# Substitutions in a minibinder against bacterial aspartate kinase

Target, bacterial aspartate kinase (possibly a single domain): MCDHSGETDLNYLIKNMQPILEDEELVFCSLSPARAKEYFVECQGYYLEREGITVIIGKHLADLNDLAYDLVFKRITLNVHSSLAAVGFLARITEVLAAQGFSVNVVSAYYHDHLYIQSDLAQAALDTLLLWRDKMSQED

Starting binder: GMIRDILMAIFNGQMAILRALLNEAKPYADQLSEAKRQRKKIGESDSPEGQRLAKRIRELKKILEPIKKPHKPVRDAATIVFALIRIVEALQ

Modelled complex:
Amino acid sequence: MCDHSGETDLNYLIKNMQPILEDEELVFCSLSPARAKEYFVECQGYYLEREGITVIIGKHLADLNDLAYDLVFKRITLNVHSSLAAVGFLARITEVLAAQGFSVNVVSAYYHDHLYIQSDLAQAALDTLLLWRDKMSQED
Amino acid sequence: GMIRDILMAIFNGQMAILRALLNEAKPYADQLSEAKRQRKKIGESDSPEGQRLAKRIRELKKILEPIKKPHKPVRDAATIVFALIRIVEALQ
């Protein structure tokens, strides 16, 4: 019996992933620390940078509060514990998406990895992942 | 405990209010972001079209103001209640 436990574990994760596309539109804003903390209970993410604090919040919340942003995203959550899928899993996911021309912002959280993809392209990115997963299952 | 459960019920109610206000804002927020995009596309000029877009942006902000006004106080209160929940959990 050939031991492929490392590759087999990665392939198993890919074949069994259940990416979930959320409908909410999200934006990345760079805010002063005082402004950023106003959104603590509503943000998906909070990153301290030299230039300010990045918050990931709903597009409509940003619009209501006249906050500046550039691109509009949707989130795809990978339904796999991030510690199991750290390097190899994300590398394969982002490689597949990049090959199809998708630019992806990744947030590796405690429980899951999250992909932020431009809102207009998010469904196509999901479909790409699902098709790739299904092809991986058939090639077994 | 009972204190934690009461605070959670308050917090969940506050978050429901915030979601309802954002849902009310949604169609006007969509129009506002589109008007801002169009104004940026023409370079934010003082042309007649630029002036019409600036007026539309101001009108949409006026429509959104009654929704925005209650949103911030409820958000600030929810942040405080959330902090209290975390303190109660740490003491138990």

Binding was never measured, and every structure and outcome described here is a computational prediction.

## The patch around target H60 and L64

In the first step, predicted binding with I67->T dropped far below that of the starting design, which served as the reference. Binder I67, in helix 2, had rested against target L64, and the threonine variant could not be placed reliably on the target. A smaller, more polar side chain probably made a poor partner for that leucine.

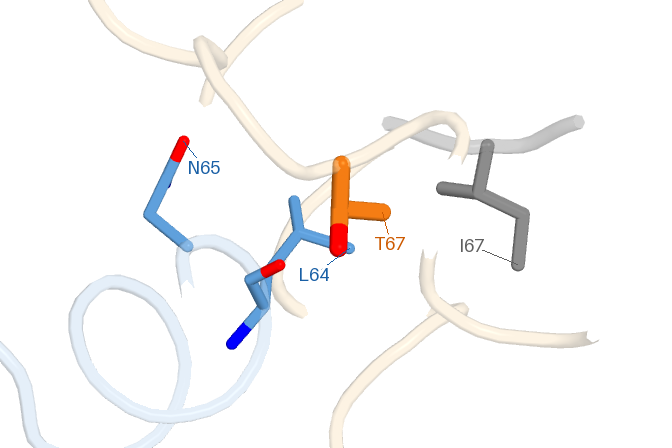
I67->T, laid onto the reference pose near target L64 and N65, with the old side chain gray, the new one orange and target residues blue. The close-ups each come from a single predicted structure, whose polar contacts are dashed; some don't hold up in repeat predictions, and the text doesn't count them.

The computed outcome for K26->N + F82->Y, compared with the reference, was a large loss. Binder N26 kept the lysine's packing on target H60 and added a hydrogen bond to it, while Y82 lay against target F40 as the phenylalanine had. Elsewhere, binder K68 gained a salt bridge to target D66, but binder A29, S33 and K61 lost their respective contacts with target D63, K59 and D66. Those losses may have outweighed the gains, though neither substitution was tested alone.

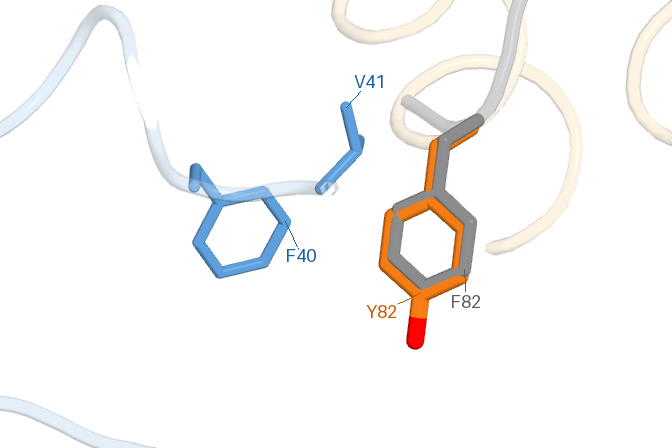
F82->Y beside target F40 and V41.

The binder was next modified through K26->E + D30->W, and its predicted affinity fell sharply. In the reference, binder K26 leaned on target H60, and D30 formed a salt bridge with target K59 and a hydrogen bond to H60. The variant had no dependable binding pose. Trading the aspartate's charge for a bulky ring was a plausible cause, as was the charge reversal at position 26.

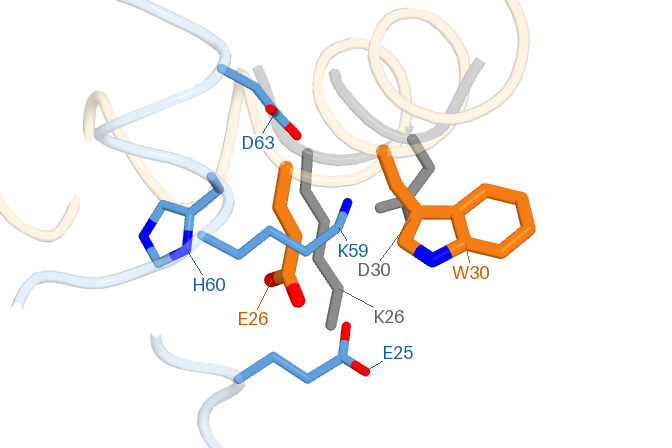
K26->E + D30->W with target E25, K59, H60 and D63.

Swapped into the reference, L64->I impaired modelled binding. The binder's L64 had packed against the target's own L64, which the isoleucine only grazed. Binder A29, S33 and K61 again lost their contacts. Since the two side chains are equal in size and both hydrophobic, the result suggested that shape mattered here, with branching next to the backbone fitting less well.

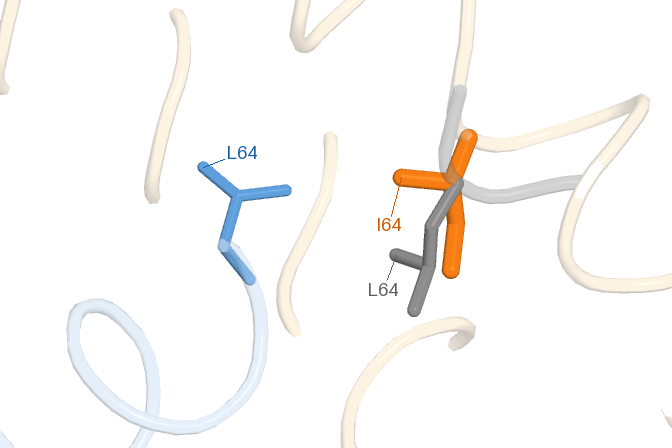
Binder L64->I opposite target L64.

## Target E38, E42 and the neighboring leucines

Predicted affinity after H71->M + R75->Y was greatly reduced. Binder H71 had hydrogen-bonded to target E42 and touched target L64. Binder R75 had lain across target E38, Y39 and E42, forming a salt bridge with E38 and a hydrogen bond to its backbone. No trustworthy complex emerged for the variant, perhaps because neither new side chain could offer these glutamates a positive charge.

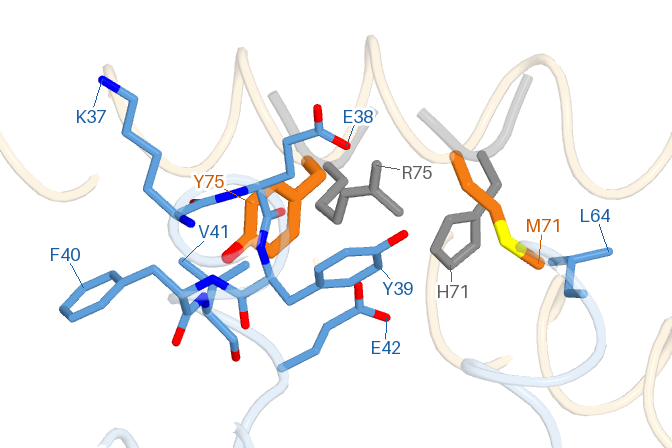
H71->M + R75->Y, laid onto the reference pose, with target K37 through E42 and L64.

Given L22->Y + R75->Y, computed binding also dropped steeply, and the binder's position was again uncertain. Binder L22 had sat against target L61 and L64, where a tyrosine may have been too large. This step shared with the previous one the loss of the arginine's bonds to target E38, which cast suspicion on R75->Y without isolating it.

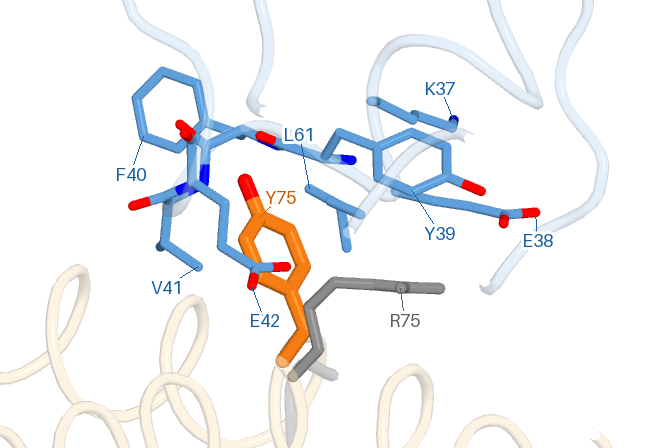
R75->Y, laid onto the reference pose, with target K37 through E42 and L61.

## Around target D63 and outside the contact surface

The predicted outcome for A29->I was a wash, so the starting design remained the reference. Binder A29 had touched only target D63, whereas isoleucine also reached target H60 and L64. Binder L22 picked up target H60, and K68 formed a salt bridge with target D66. In exchange, binder D30 and S33 lost their bonds to target K59, and K61 lost its salt bridge to target D66. The added packing and the lost polar contacts may have roughly cancelled.

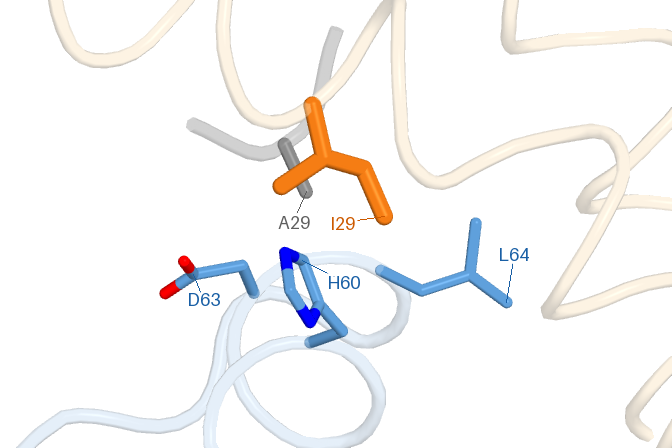
A29->I with target H60, D63 and L64.

When the binder was modified through A29->Y + L64->V, its expected affinity fell a long way. The original residues had met target D63 and L64, respectively, and the variant could not be positioned with any certainty. Tyrosine may have crowded the interface, while valine, branched like isoleucine but shorter, may have fallen short of the target's leucine. Their effects could not be separated.

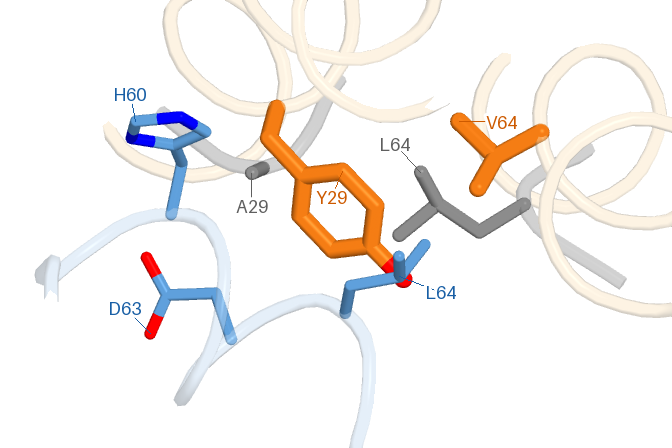
Binder A29->Y + L64->V with target H60, D63 and L64.

Introduced into the reference, E24->Q did not appreciably alter predicted binding. Neither glutamate nor glutamine at this helix 1 position made lasting contact with the target, which probably explained why the charge mattered little. The substitution was not kept.

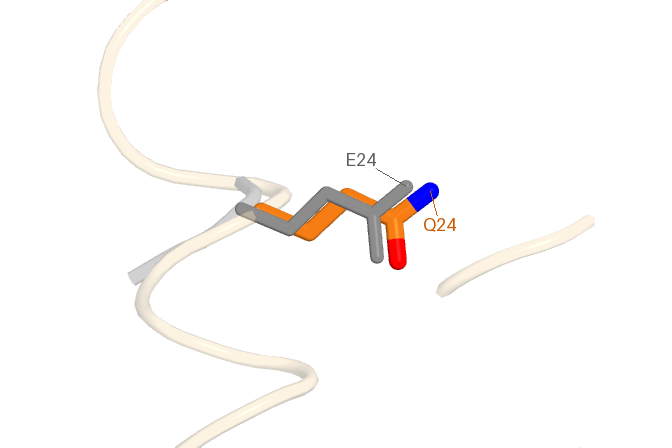
E24->Q, with no target residue close enough to be drawn.

Modelled affinity after A29->I + P73->A was improved, and this design became the reference. Binder I29 again covered target H60, D63 and L64, with the same gains and losses elsewhere as before. Position 73 did not engage the target as either proline or alanine, so the contacts did not explain the gain. Because A29->I alone had been neutral, the comparison pointed to P73->A, at least alongside I29. Proline disrupts helical hydrogen bonding, and alanine may have steadied the stretch of helix 2 that carries R75.

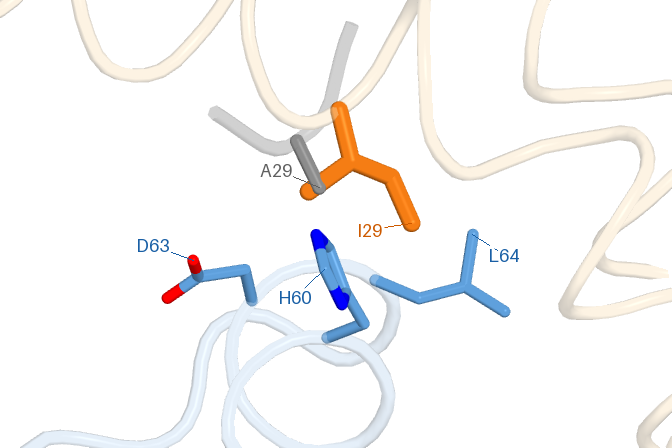
A29->I, from A29->I + P73->A, beside target H60, D63 and L64.

## The acidic side chains of the target helices

With R75->E, predicted binding dropped below that of the new reference. Binder R75 had bonded to both the side chain and the backbone of target E38 while packing on target Y39 and E42. Glutamate kept only the packing on E42 and brought its own negative charge close to that residue. This single substitution supported the inference that the patch favored a long, positive side chain, consistent with both tyrosine variants.

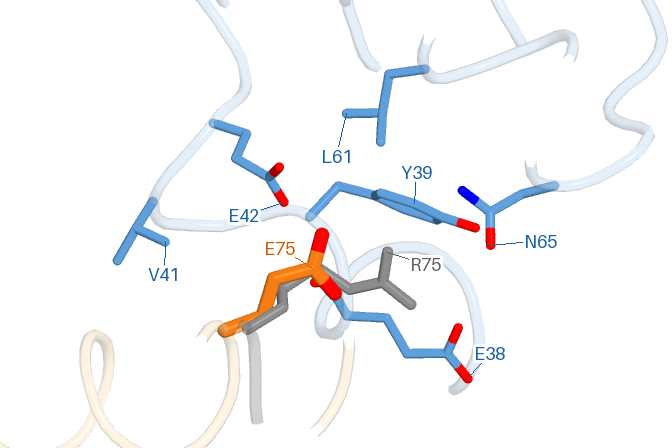
R75->E with target E38, Y39, V41, E42, L61 and N65.

For S33->M, the computed outcome against the reference was a gain, and the substitution was carried forward alongside I29 and A73. Binder S33, which met target K59 in the starting design, had by now switched to a hydrogen bond with target D63. Methionine replaced that bond with packing against the same residue. Its long, flexible side chain may have covered more surface, since even an aspartate offers carbon atoms to pack against.

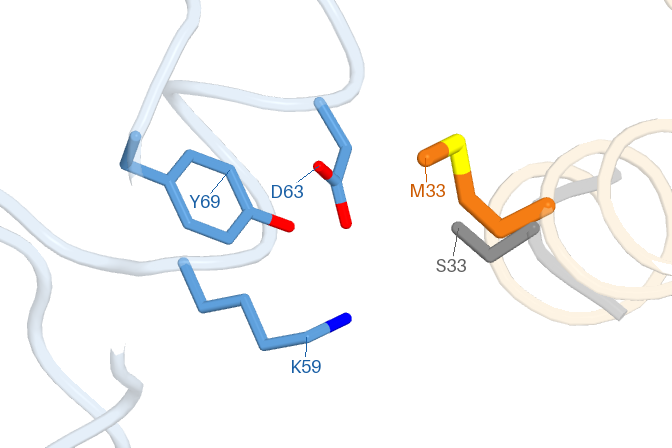
S33->M with target K59, D63 and Y69.

## The loop at target D66 and its surroundings

The binder was then modified through R4->H + L32->K, and its predicted affinity held steady. Neither original residue had a persistent target contact, and H4 made none either. Binder K32 formed a salt bridge with target D66, but binder K36 and K68 already paired with that aspartate, so another lysine may have had little to add. The reference was left as it was.

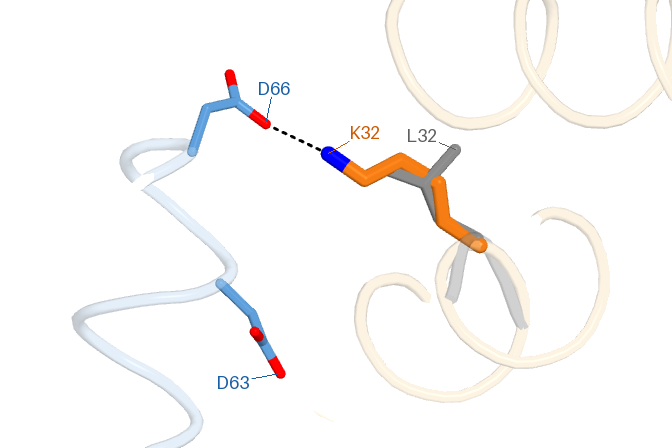
L32->K near target D63 and D66.

Placed in the reference, R39->Y made no real difference to modelled binding and was not retained. This helix 1 position had no regular partner on the target before or after, so the interface presumably depended little on its charge or shape.

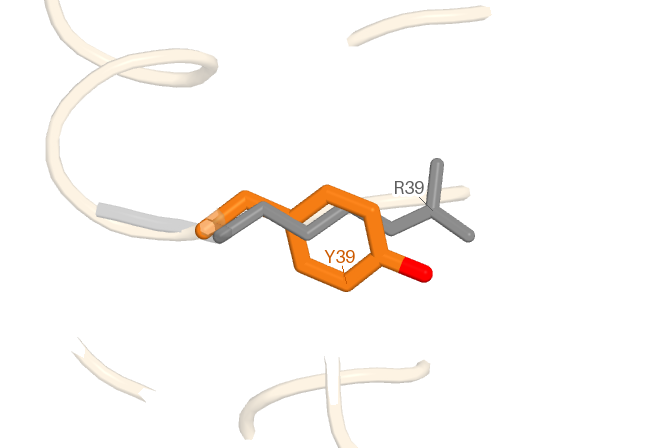
R39->Y, with no target residue near enough to be shown.

Expected affinity after K26->L + I29->D was much reduced. Binder L26 still rested on target H60. D29 gained a salt bridge to target K59 and a hydrogen bond to H60 and kept the packing on H60 and D63, but it lost target L64 and put a negative charge beside D63. Binder D30 lost its hydrogen bond to target H60, and K36 its salt bridge to target D66, while binder H71 gained packing on target L64 and R75 a hydrogen bond to target N65. Repulsion and poorer hydrophobic cover at position 29 were plausible causes, although K26->L may have contributed.

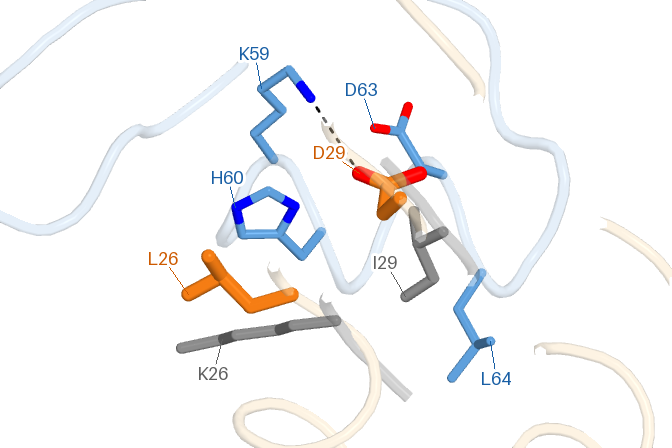
K26->L + I29->D with target K59, H60, D63 and L64.

Given R58->D + K61->Y, computed binding stayed level, and neither substitution was kept. Both binder positions lacked a stable target contact in the reference. D58 still had none, while Y61 lay against target D66 and hydrogen-bonded to it. As with binder K32, a new contact with this loop residue brought no evident benefit, perhaps because water competes well for such a side chain.

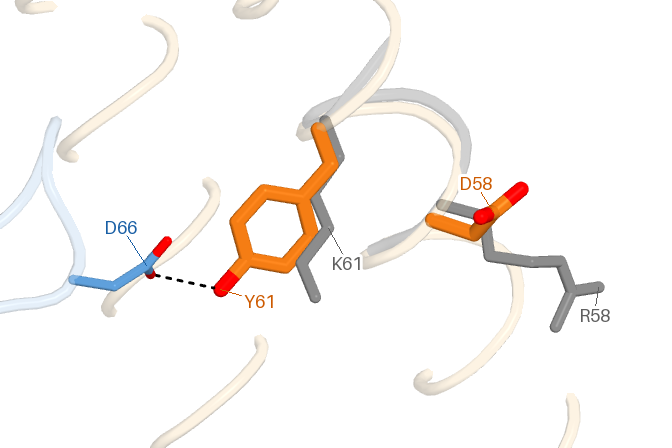
R58->D + K61->Y with target D66.

## The edge near target Y69 and the binder's N-terminus

The predicted outcome for M33->H, relative to the reference, was a loss. Binder M33 had packed against target D63, whereas histidine only brushed target K59, D63 and Y69. Taken with the serine result, this suggested that the position rewarded close, adaptable packing more than the ability to form hydrogen bonds.

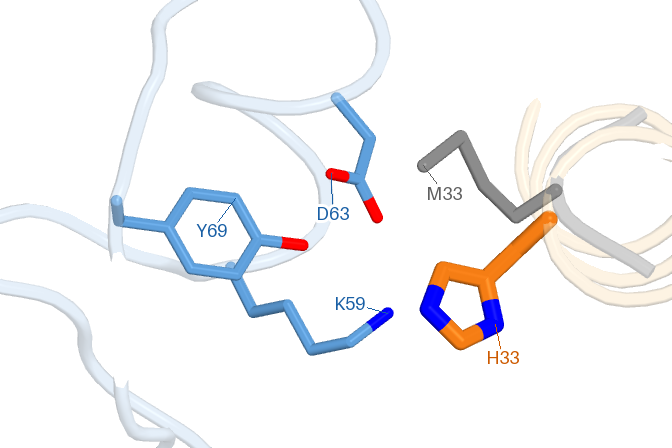
M33->H with target K59, D63 and Y69.

With the binder modified through R4->H alone, modelled affinity held steady and the reference was retained. Neither side chain made sustained contact with the target, in keeping with the neutral result for R4->H + L32->K.

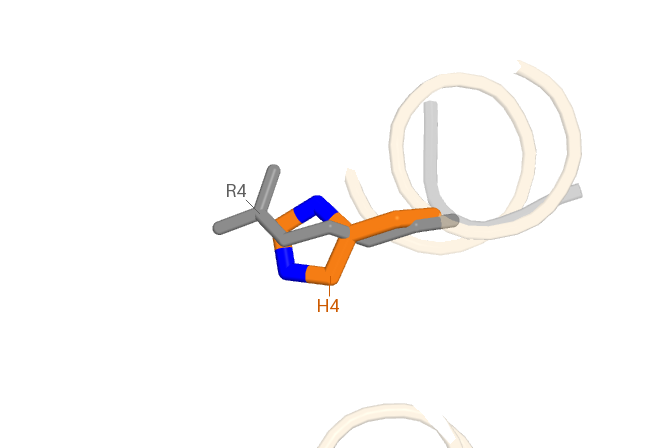
R4->H, with no target residue within drawing distance.

## The whole interface

The best design carried A29->I + S33->M + P73->A. It was predicted to bind better than the starting design, and its interface was modelled with confidence.

Final binder: GMIRDILMAIFNGQMAILRALLNEAKPYIDQLMEAKRQRKKIGESDSPEGQRLAKRIRELKKILEPIKKPHKAVRDAATIVFALIRIVEALQ

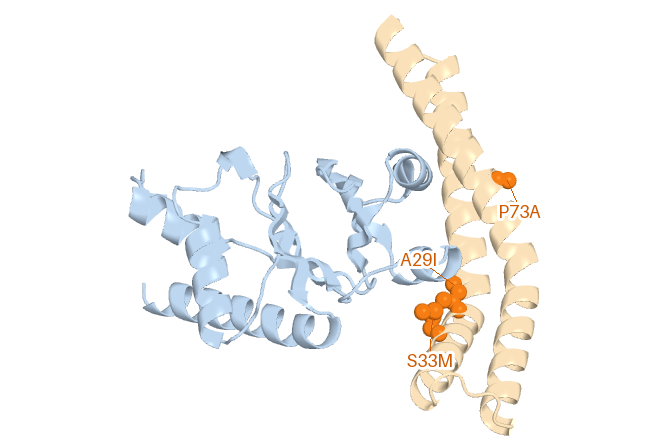
The final complex, with the target pale blue, the binder pale orange and the side chains that differ from the start as orange spheres.

The predictions favored nonpolar packing along the target helix that runs from H60 to N65. Binder L22 and the K26 side chain covered its H60 end, I29 spanned target H60, D63 and L64, and a flexible methionine at position 33 suited target D63 better than serine or histidine. Isoleucine at 29 came with a gain only when alanine also replaced the binder's helix 2 proline at 73. On the other target helix, binder F11, M15 and F82 gathered around target V41, F82 also met target F40, and L18 lay on target E42, though none of these was varied alone.

Around that packing, the predictions favored complementary polar groups, most clearly arginine at binder position 75 facing target E38 and E42. The best design also kept D30 bonded to target H60, and K36 and K68 paired with target D66, where further partners added nothing evident.

The predictions argued against acidic residues facing target E42 or, less certainly, D63. They also disfavored isoleucine for binder L64 and threonine for I67, although neither position was a steady contact in the final complex. Large aromatics at binder positions 22, 29, 30 and 75 appeared only in paired substitutions, but each of those designs was predicted to bind far less well.